The surface that this antibody Fv covered on its target, a DUF469 domain-containing protein from Gammaproteobacteria, was an exposed sheet face flanked by a helix and an aromatic C-terminal tail. The sheet offered glycines and hydrophobic side chains edged with glutamates. The heavy chain lay across the sheet and tail, while the light chain took the helix and a nearby loop. The structures and binding outcomes were all predictions, with no affinity measurements behind them.

Target sequence: MKDNAKRNRRIRKKLRVDEFKELGFEVSWHFPQGTDDAKIDSVIDGLINDVIEVNGLGFAGGGDLEWEGIVCTQKIGQCTDEQRSAVKAYLEGHSLENVEVTELFDLWWG

Starting Fv: VH: QVQLQESGPGLVAPSQSLSITCTVSGFSHTIHFDNWVRQPPGKGLEWLGMIASKGTKNYNSALKSRLSISKDNSKSQVFLKMNSLHTDDTARYYCARDSGIAILYWGQGTTVTVSS VL: DIVLTQSPASLSASVGETVTITCRASGNIYNYLAWYQQKQGKSPQLLVYYRDNLIDGVPSRFSGSGSGTQYSLKINSLQPDDFGSYYCQHTLYKGTFGGGTKLEIK

Modelled complex:
């Protein structure tokens, strides 16, 4: 039940538990077949500049036509549902297929 | 404790294919990106590609035509295949796992020598 | 693919000195840059991610900085354990590495 309250702060930070829990979410989508690199780059750059960076978030991911990535905070922290919704709205506002945005989860411990 | 271990062929002839297996243990996260990185003797690190949790792949553009990365999540294994080997593919090959922003966990690497 | 140009390629320095290693990208990488240390015969070890976040256990005399296309790793008051090779990596999309910097004791 509550033995986490007895952990040393340095140990809690090292283990990424309690107040150092990092919350993020996964995103995935497909570009339609035939989408060229310029269009892909434009959509990705917009995601980074207009949503991720504006919200103090970071993005790790990649793909060609099929994309998968993780959104997290730039510092130790927790993404919010508002931020998750902003990313989802951006992706759904483009001509993308199979857009999936997960619920928030613990990036270290699941 | 997270451990990654590469298992590869050691010596391979030119024009043949390379296959390396990475086995991951001790990792509890469901979301991850598994990378392959190589390092020729005395030279720098070269990123080869990655495979994400759901199987999405991305490859070094210069090598893409010769590379195939795959995985078996049920066995916690990641596979690298490289076709049409040349002697300058001689290198130490690493698997490495990223669970967010950068590569935190590296295997010890396995050396592959491409020679007649 | 983004190209990372790392400089200098090699550097000799004495214990106690402060050194700076630079990494220049062929395009804006939005602070998605990591730094790794590699000791001879060992696997790389992550030092810094997202420009300036130190990994736990990395001494505070290491610091990352930069923006846009220009990034740096600074090591204050070099210690014997700091000698080895350093690599920058662009971590967004594809994991391109810089060419490396070998830091040797003078």
């Amino acid at each position: 039940m509550k033995d986490n309250a007895k952990r040393n702060r340095r140990i809690r930070k090292k283990l990424r538990v309690d107040e150092f829990k990092e919350l993020g979410f996964e995103v995935s989508w497909h570009f339609p077949q035939g989408t060229d690199d310029a269009k892909i780059d434009s959509v990705i750059d917009g995601l980074i500049n207009d949503v991720i960076e504006v919200n103090g978030l970071g993005f790790a991911g990649g793909g060609d036509l099929e994309w998968e990535g993780i959104v997290c905070t730039q510092k130790i922290g927790q993404c919010t549902d508002e931020q998750r919704s902003a990313v989802k709205a951006y992706l759904e506002g483009h001509s993308l297929e199979n857009v999936e945005v997960t619920e928030l989860f613990d990036l270290w411990w699941g | 404790q997270v451990q990654l271990q590469e298992s590869g062929p050691g010596l391979v002839a030119p024009s043949q294919s390379l296959s390396i297996t990475c086995t991951v243990s001790g990792f509890s996260h469901t979301i991850h990106f598994d990378n392959w990185v190589r390092q020729p003797p005395g030279k720098g690190l070269e990123w080869l590609g990655m495979i994400a949790s759901k199987g999405t792949k991305n490859y070094n553009s210069a090598l893409k035509s010769r590379l195939s990365i795959s995985k078996d999540n049920s066995k916690s294994q990641v596979f690298l295949k490289m076709n049409s080997l040349h002697t300058d593919d001689t290198a130490r090959y690493y698997c490495a796992r990223d669970s967010g922003i950068a590569i935190l966990y590296w295997g010890q690497g396995t050396t592959v020598t491409v020679s007649s | 693919d983004i190209v990372l140009t790392q400089s200098p390629a090699s550097l000799s320095a004495s214990v106690g000195e402060t050194v700076t290693i630079t990494c220049r990208a062929s395009g804006n990488i939005y602070n998605y840059l990591a730094w790794y240390q590699q000791k001879q015969g060992k696997s790389p070890q992550l030092l810094v991610y997202y420009r300036d976040n130190l990994i736990d256990g990395v001494p505070s005399r290491f610091s990352g900085s930069g923006s846009g296309t220009q990034y740096s790793l600074k090591i204050n008051s070099l210690q014997p354990d700091d000698f080895g090779s350093y690599y920058c990596q662009h971590t967004l999309y594809k994991g391109t590495f810089g060419g490396g910097t070998k830091l040797e004791i003078k």

Numbering is sequential along each chain. Binder residues are marked heavy or light, and unmarked residues belong to the target.

The first trial combined heavy I31→L, heavy Y105→R and light L92→S. Heavy I31 had packed against E26, I70 and F105, heavy Y105 had grazed W108, and light L92 had rested on I48 and F59. The predicted complex was less stable, so the starting Fv remained the working design. No reliable pose emerged. Disturbing hydrophobic packing on both chains may have been responsible, but no single mutation could be blamed.

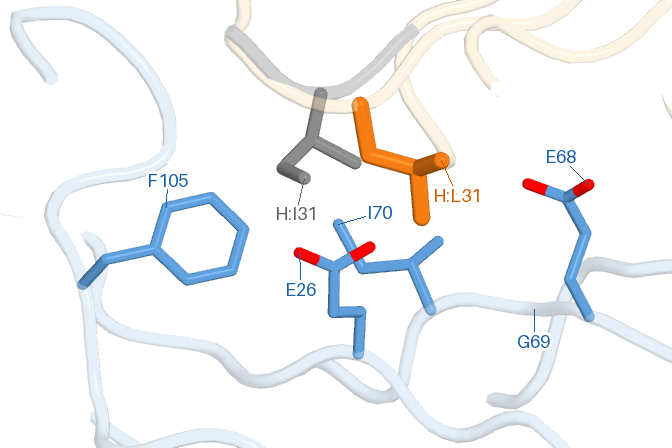
Heavy I31→L near the target's E26, I70 and F105, with the old side chain gray, the new one orange and target residues blue. These views use one predicted model apiece and draw its polar contacts as dashes; the discussion ignores those that don't recur across predictions.

The second trial made heavy K54→N, heavy N58→E, light Y30→W and light Y32→M. Heavy K54 had paired with E100 and contacted E26 and E68, while heavy N58 had skimmed G62 to D64. Light Y30 had engaged I48 and N49, and light Y32 had hydrogen-bonded to E53 and the F59 backbone. Predicted affinity turned out far lower, and the variant was dropped without a trustworthy pose. Removing a positive charge and adding a negative one beside acidic target residues was one plausible cause.

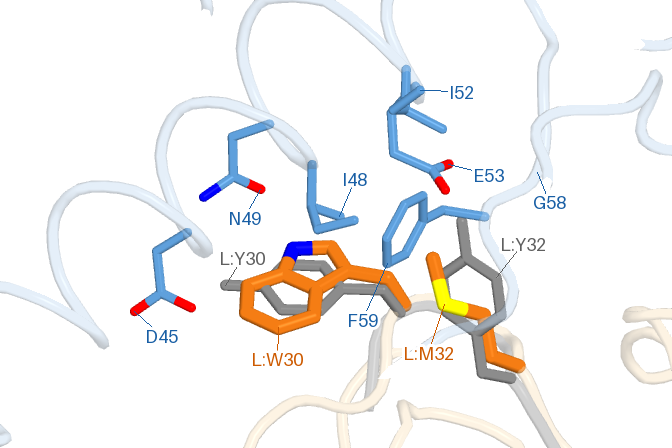
Light Y30→W and Y32→M, laid onto the earlier design's pose, near the target's I48, N49, E53 and F59.

The third trial was heavy A52→L in CDR-H2, where alanine had touched only E68. With this substitution the binder was predicted to bind more strongly, and it became the working design. Leucine reached G61 as well as E68, probably filling room over the glycine, which has no side chain to occupy it. In CDR-H1, heavy T30 gained contacts with F105 and the D106 and L107 backbone, while heavy H29 lost its hydrogen bond to L107.

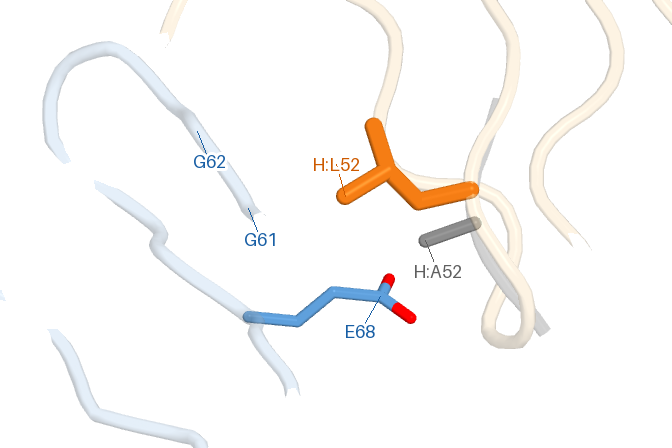
Heavy A52→L beside the target's G61, G62 and E68.

The fourth trial made heavy H29→L, L52→A and G100→V. The histidine had lain against W108, the leucine against G61 and E68, and the glycine loosely near A60, I70 and C72. The modelled complex was about equally stable, and the working design stood. Alanine gave up G61, the other new side chains made only glancing contact, and heavy T30 lost its backbone bonds. The contacts did not explain why these losses cost so little.

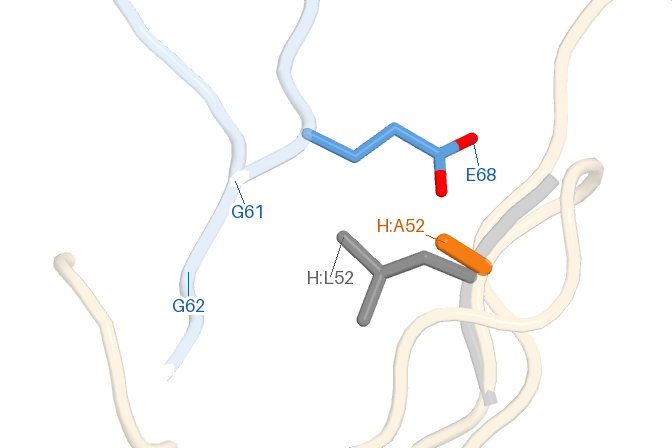
Heavy L52→A beside the target's G61, G62 and E68.

In the fifth trial, light Y30→F removed the hydroxyl from a CDR-L1 ring that packed on I48 and N49 of the helix. Computed affinity was essentially unchanged, and the mutation was not kept. Phenylalanine held both contacts and added D45, suggesting that the hydroxyl was dispensable.

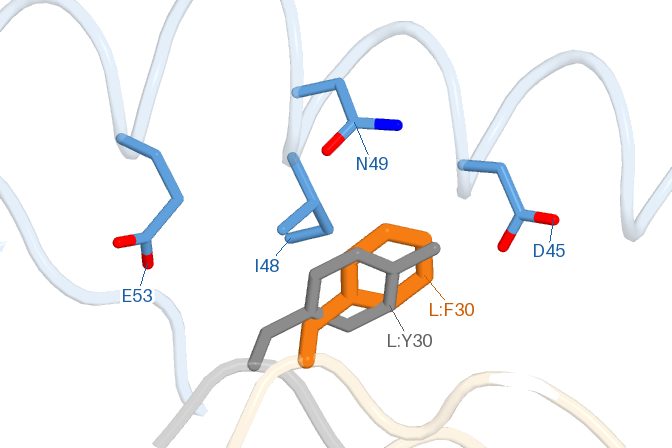
Light Y30→F against the target's D45, I48 and N49.

The sixth trial joined heavy K54→N, heavy T56→N and light Y93→H. The lysine had bonded to S28, E68 and E100, the threonine to E68, and the tyrosine had packed on I44 and W67. This binder was expected to bind far less strongly and was discarded, with no dependable pose to inspect. Heavy K54→N had now appeared in two severe losses, casting suspicion on the missing charge, although it was never tested alone.

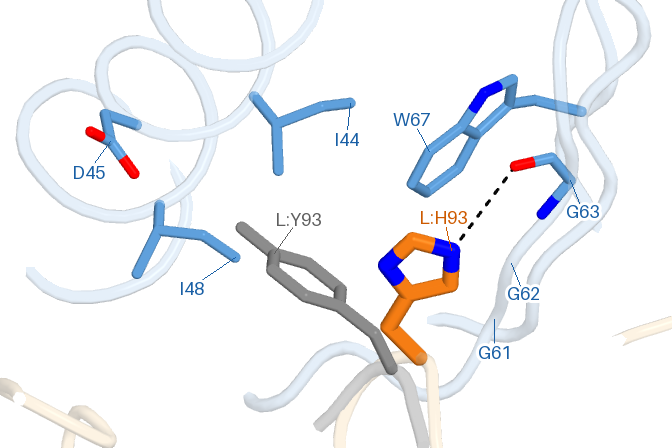
Light Y93→H near the target's I44, D45 and W67.

The seventh trial made heavy H29→Y, T30→K and G100→R. The histidine had packed on W108, the threonine had run along the tail from F105 to G110, and the CDR-H3 glycine had hardly reached the sheet. The predicted complex was more stable, and all three mutations entered the working design. Tyrosine stayed on W108, lysine retained only G110, and arginine formed a salt bridge with E22. Light D56 also paired with K13. The arginine's long reach to an acidic loop residue may have helped, though its contribution was not isolated.

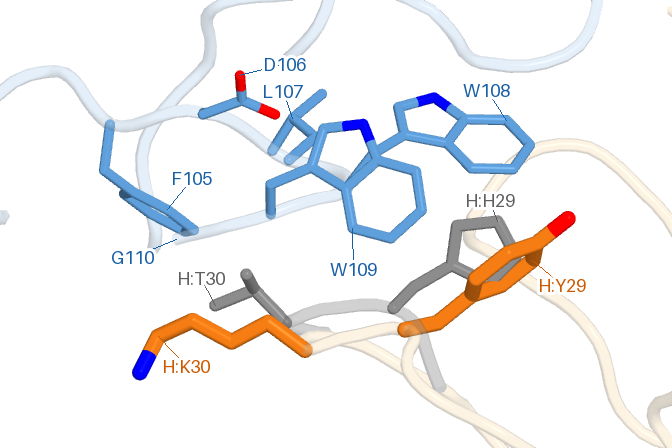
Heavy T30→K and H29→Y along the target's tail, F105 to G110.

The eighth trial was light L92→F in CDR-L3, where leucine had packed on I48. Predicted affinity came out about the same, so leucine stayed. The ring spread across I44, I48 and F59, so this hydrophobic patch apparently accepted more bulk without rewarding it.

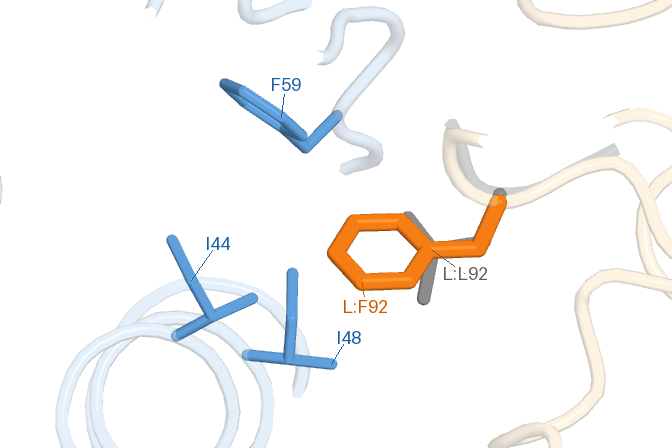
Light L92→F among the target's I44, I48 and F59.

The ninth trial, heavy L52→N, replaced the side chain lying over G61 and E68. The binder was predicted to bind far less strongly, and the change was rejected. Asparagine kept E68 but missed G61. Heavy F33 also lost I70, heavy K54 its bridge to E100, and heavy T56 its backbone bond to E68. Since alanine had missed G61 too, that gap seemed an insufficient explanation. More likely, a poorly satisfied amide unsettled the surrounding contacts.

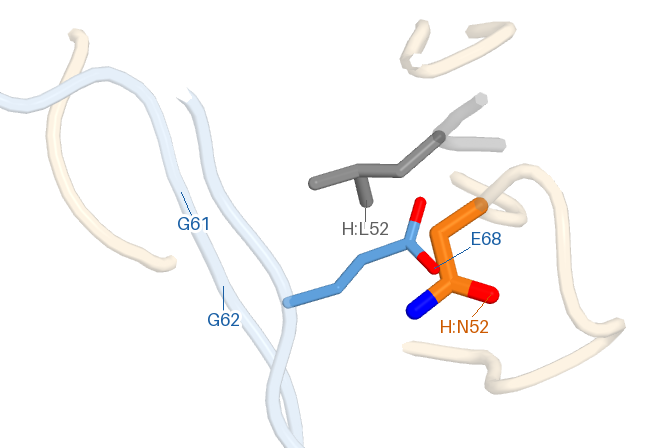
Heavy L52→N beside the target's G61, G62 and E68.

The tenth trial made heavy S28→G, F33→M, L52→H and L104→D. The serine and heavy L104 had only brushed W108, the phenylalanine had covered A60, G61 and I70, and heavy L52 had packed on G61 and E68. Modelled stability was about equal, and none was retained. Glycine still brushed W108, aspartate made no lasting contact, and methionine kept A60 and G61. Histidine hydrogen-bonded to E68, perhaps satisfying its polar group as asparagine had not. Heavy K54 traded its bonds to S28 and E68 for a bridge to E26.

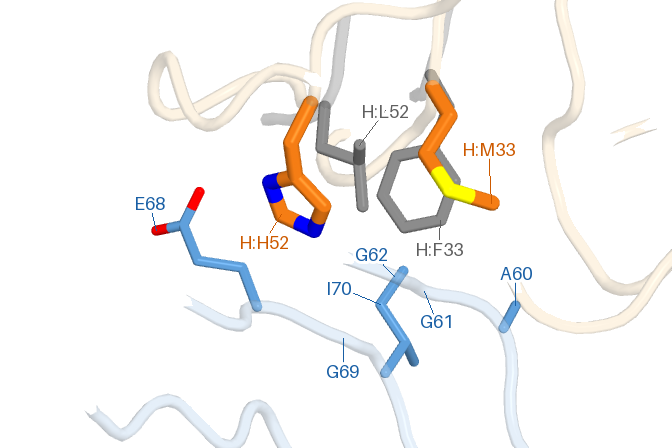
Heavy F33→M and L52→H over the target's A60, G61, E68 and I70.

The eleventh trial combined heavy I31→Y, heavy R100→W and light Y50→S. The isoleucine had packed on E26, I70 and F105, the arginine had paired with E22, and the tyrosine had bonded to E53 and Q74. Expected affinity was roughly unchanged, and the working design stayed. Heavy Y31 preserved the packing and added a hydrogen bond to E68, while tryptophan settled against I70, C72, L107 and W108. These gains may have offset the lost salt bridge and the disengagement of light S50.

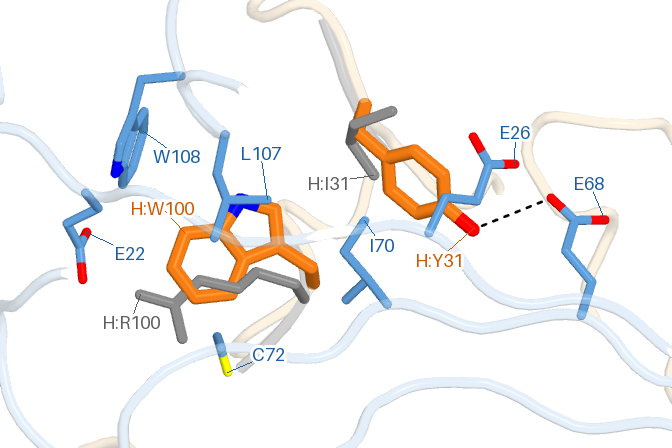
Heavy R100→W and I31→Y near the target's E22, E68, I70, C72 and W108.

The twelfth trial made heavy Y29→H, heavy K57→T and light Y32→A. Heavy Y29 had packed on W108, the lysine had no persistent contact, and light Y32 had covered G58 and F59 and bonded to E53. The binder was predicted to bind more strongly, and all three were carried forward. Histidine kept W108, while neither threonine nor alanine held the target, and light Y50 lost its bonds to E53 and Q74. However, heavy R100 added contact with E22 and T73, and heavy I101 reached C72. Removing the light-chain ring may have let CDR-H3 settle closer, although that remained a guess.

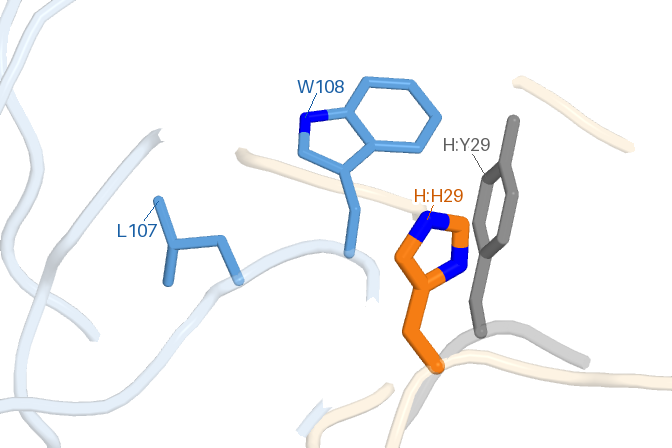
Heavy Y29→H beside the target's L107 and W108.

The thirteenth trial brought heavy H29→Y, S53→N, K54→R and S99→E. The histidine had rested on W108, heavy S53 had bonded through its backbone to E68, the lysine had engaged S28, E68 and E100, and heavy S99 had grazed W108. The computed complex was more stable, and this became the working design. Tyrosine packed on L107 and W108 and bonded to E22, asparagine added a bond to E26, arginine bridged both E26 and E100, and glutamate paired with R16. Better charge and hydrogen-bond matching probably contributed, though the credit could not be divided.

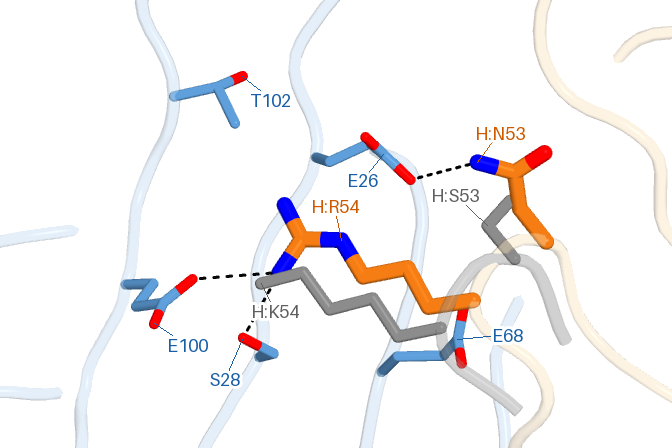
Heavy K54→R and S53→N among the target's E26, S28, E68 and E100.

In the fourteenth trial, light N53→L replaced a CDR-L2 residue that hydrogen-bonded to K75. Predicted affinity was about the same, and asparagine was kept. Leucine lay along Q74 and K75, apparently exchanging a polar contact for packing of similar worth.

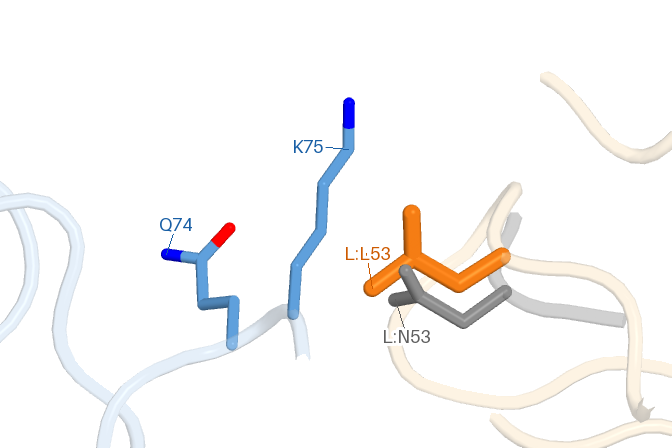
Light N53→L beside the target's Q74 and K75.

The fifteenth trial made heavy F27→L, N58→L and R100→H. The phenylalanine had packed on W108 and W109, the asparagine had skimmed G62 and G63, and the arginine had paired with E22 and touched I76. The binder was expected to bind less strongly and was set aside. Heavy L27 left the tail, heavy L58 packed on the glycines, and histidine hydrogen-bonded to E22 and touched C72. Heavy E99 also lost R16. The lost aromatic packing and salt bridges probably outweighed the new contacts.

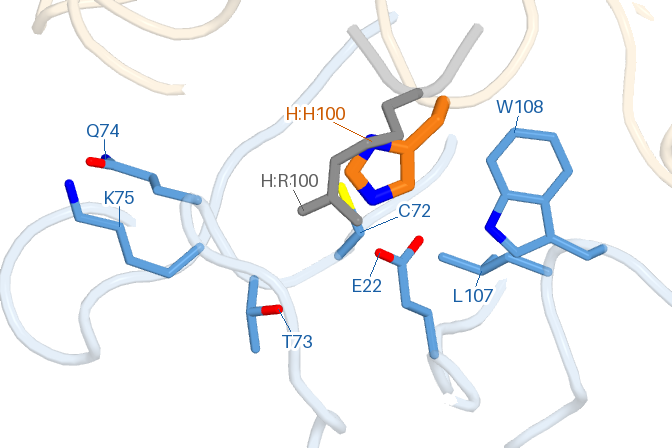
Heavy R100→H near the target's E22, C72 and W108.

The best design was therefore that of the thirteenth trial, predicted to bind far better than the start, with a confidently modelled interface. It carried heavy H29→Y, T30→K, A52→L, S53→N, K54→R, K57→T, S99→E and G100→R, together with light Y32→A.

Final Fv: VH: QVQLQESGPGLVAPSQSLSITCTVSGFSYKIHFDNWVRQPPGKGLEWLGMILNRGTTNYNSALKSRLSISKDNSKSQVFLKMNSLHTDDTARYYCARDERIAILYWGQGTTVTVSS VL: DIVLTQSPASLSASVGETVTITCRASGNIYNALAWYQQKQGKSPQLLVYYRDNLIDGVPSRFSGSGSGTQYSLKINSLQPDDFGSYYCQHTLYKGTFGGGTKLEIK

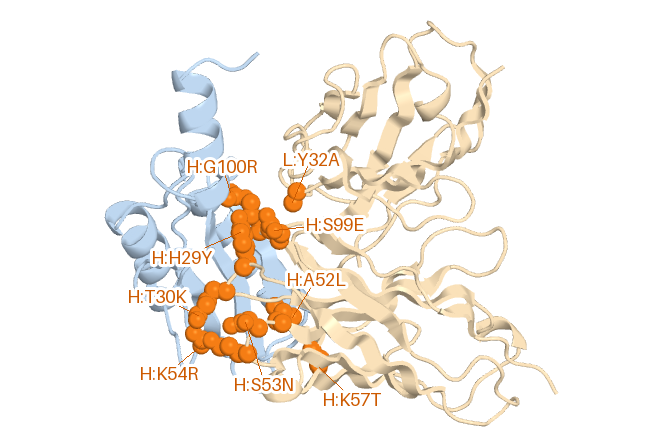
The whole final complex, with the target pale blue, the binder pale orange and side chains that differ from the start as orange spheres.

For this target, the predictions favored hydrophobic cover on the sheet and complementary charges around it. Heavy I31, F33 and I101 covered the patch around A60, I70 and C72, and leucine at heavy 52, over G61 and E68, was the only gain traced to a single mutation. The acidic edge suited arginine at heavy 54, facing E26 and E100, with heavy N53 and T56 hydrogen-bonding to E68. Heavy R100 and E99 matched E22 and R16. The tail's tryptophans took aromatic rings at heavy 27 and 29, while the helix took a ring at light 30 and hydrophobic side chains at light 92 and 93.

The clearest thing to avoid was asparagine at heavy 52. Asparagine at heavy 54, serine at light 92, and losing heavy F27 and R100 together were also suspect, on the weaker evidence of combined mutations. Extra contact alone was no guarantee of predicted affinity: a larger side chain at light 92 gained nothing, and the best design did without the well-connected tyrosine at light 32.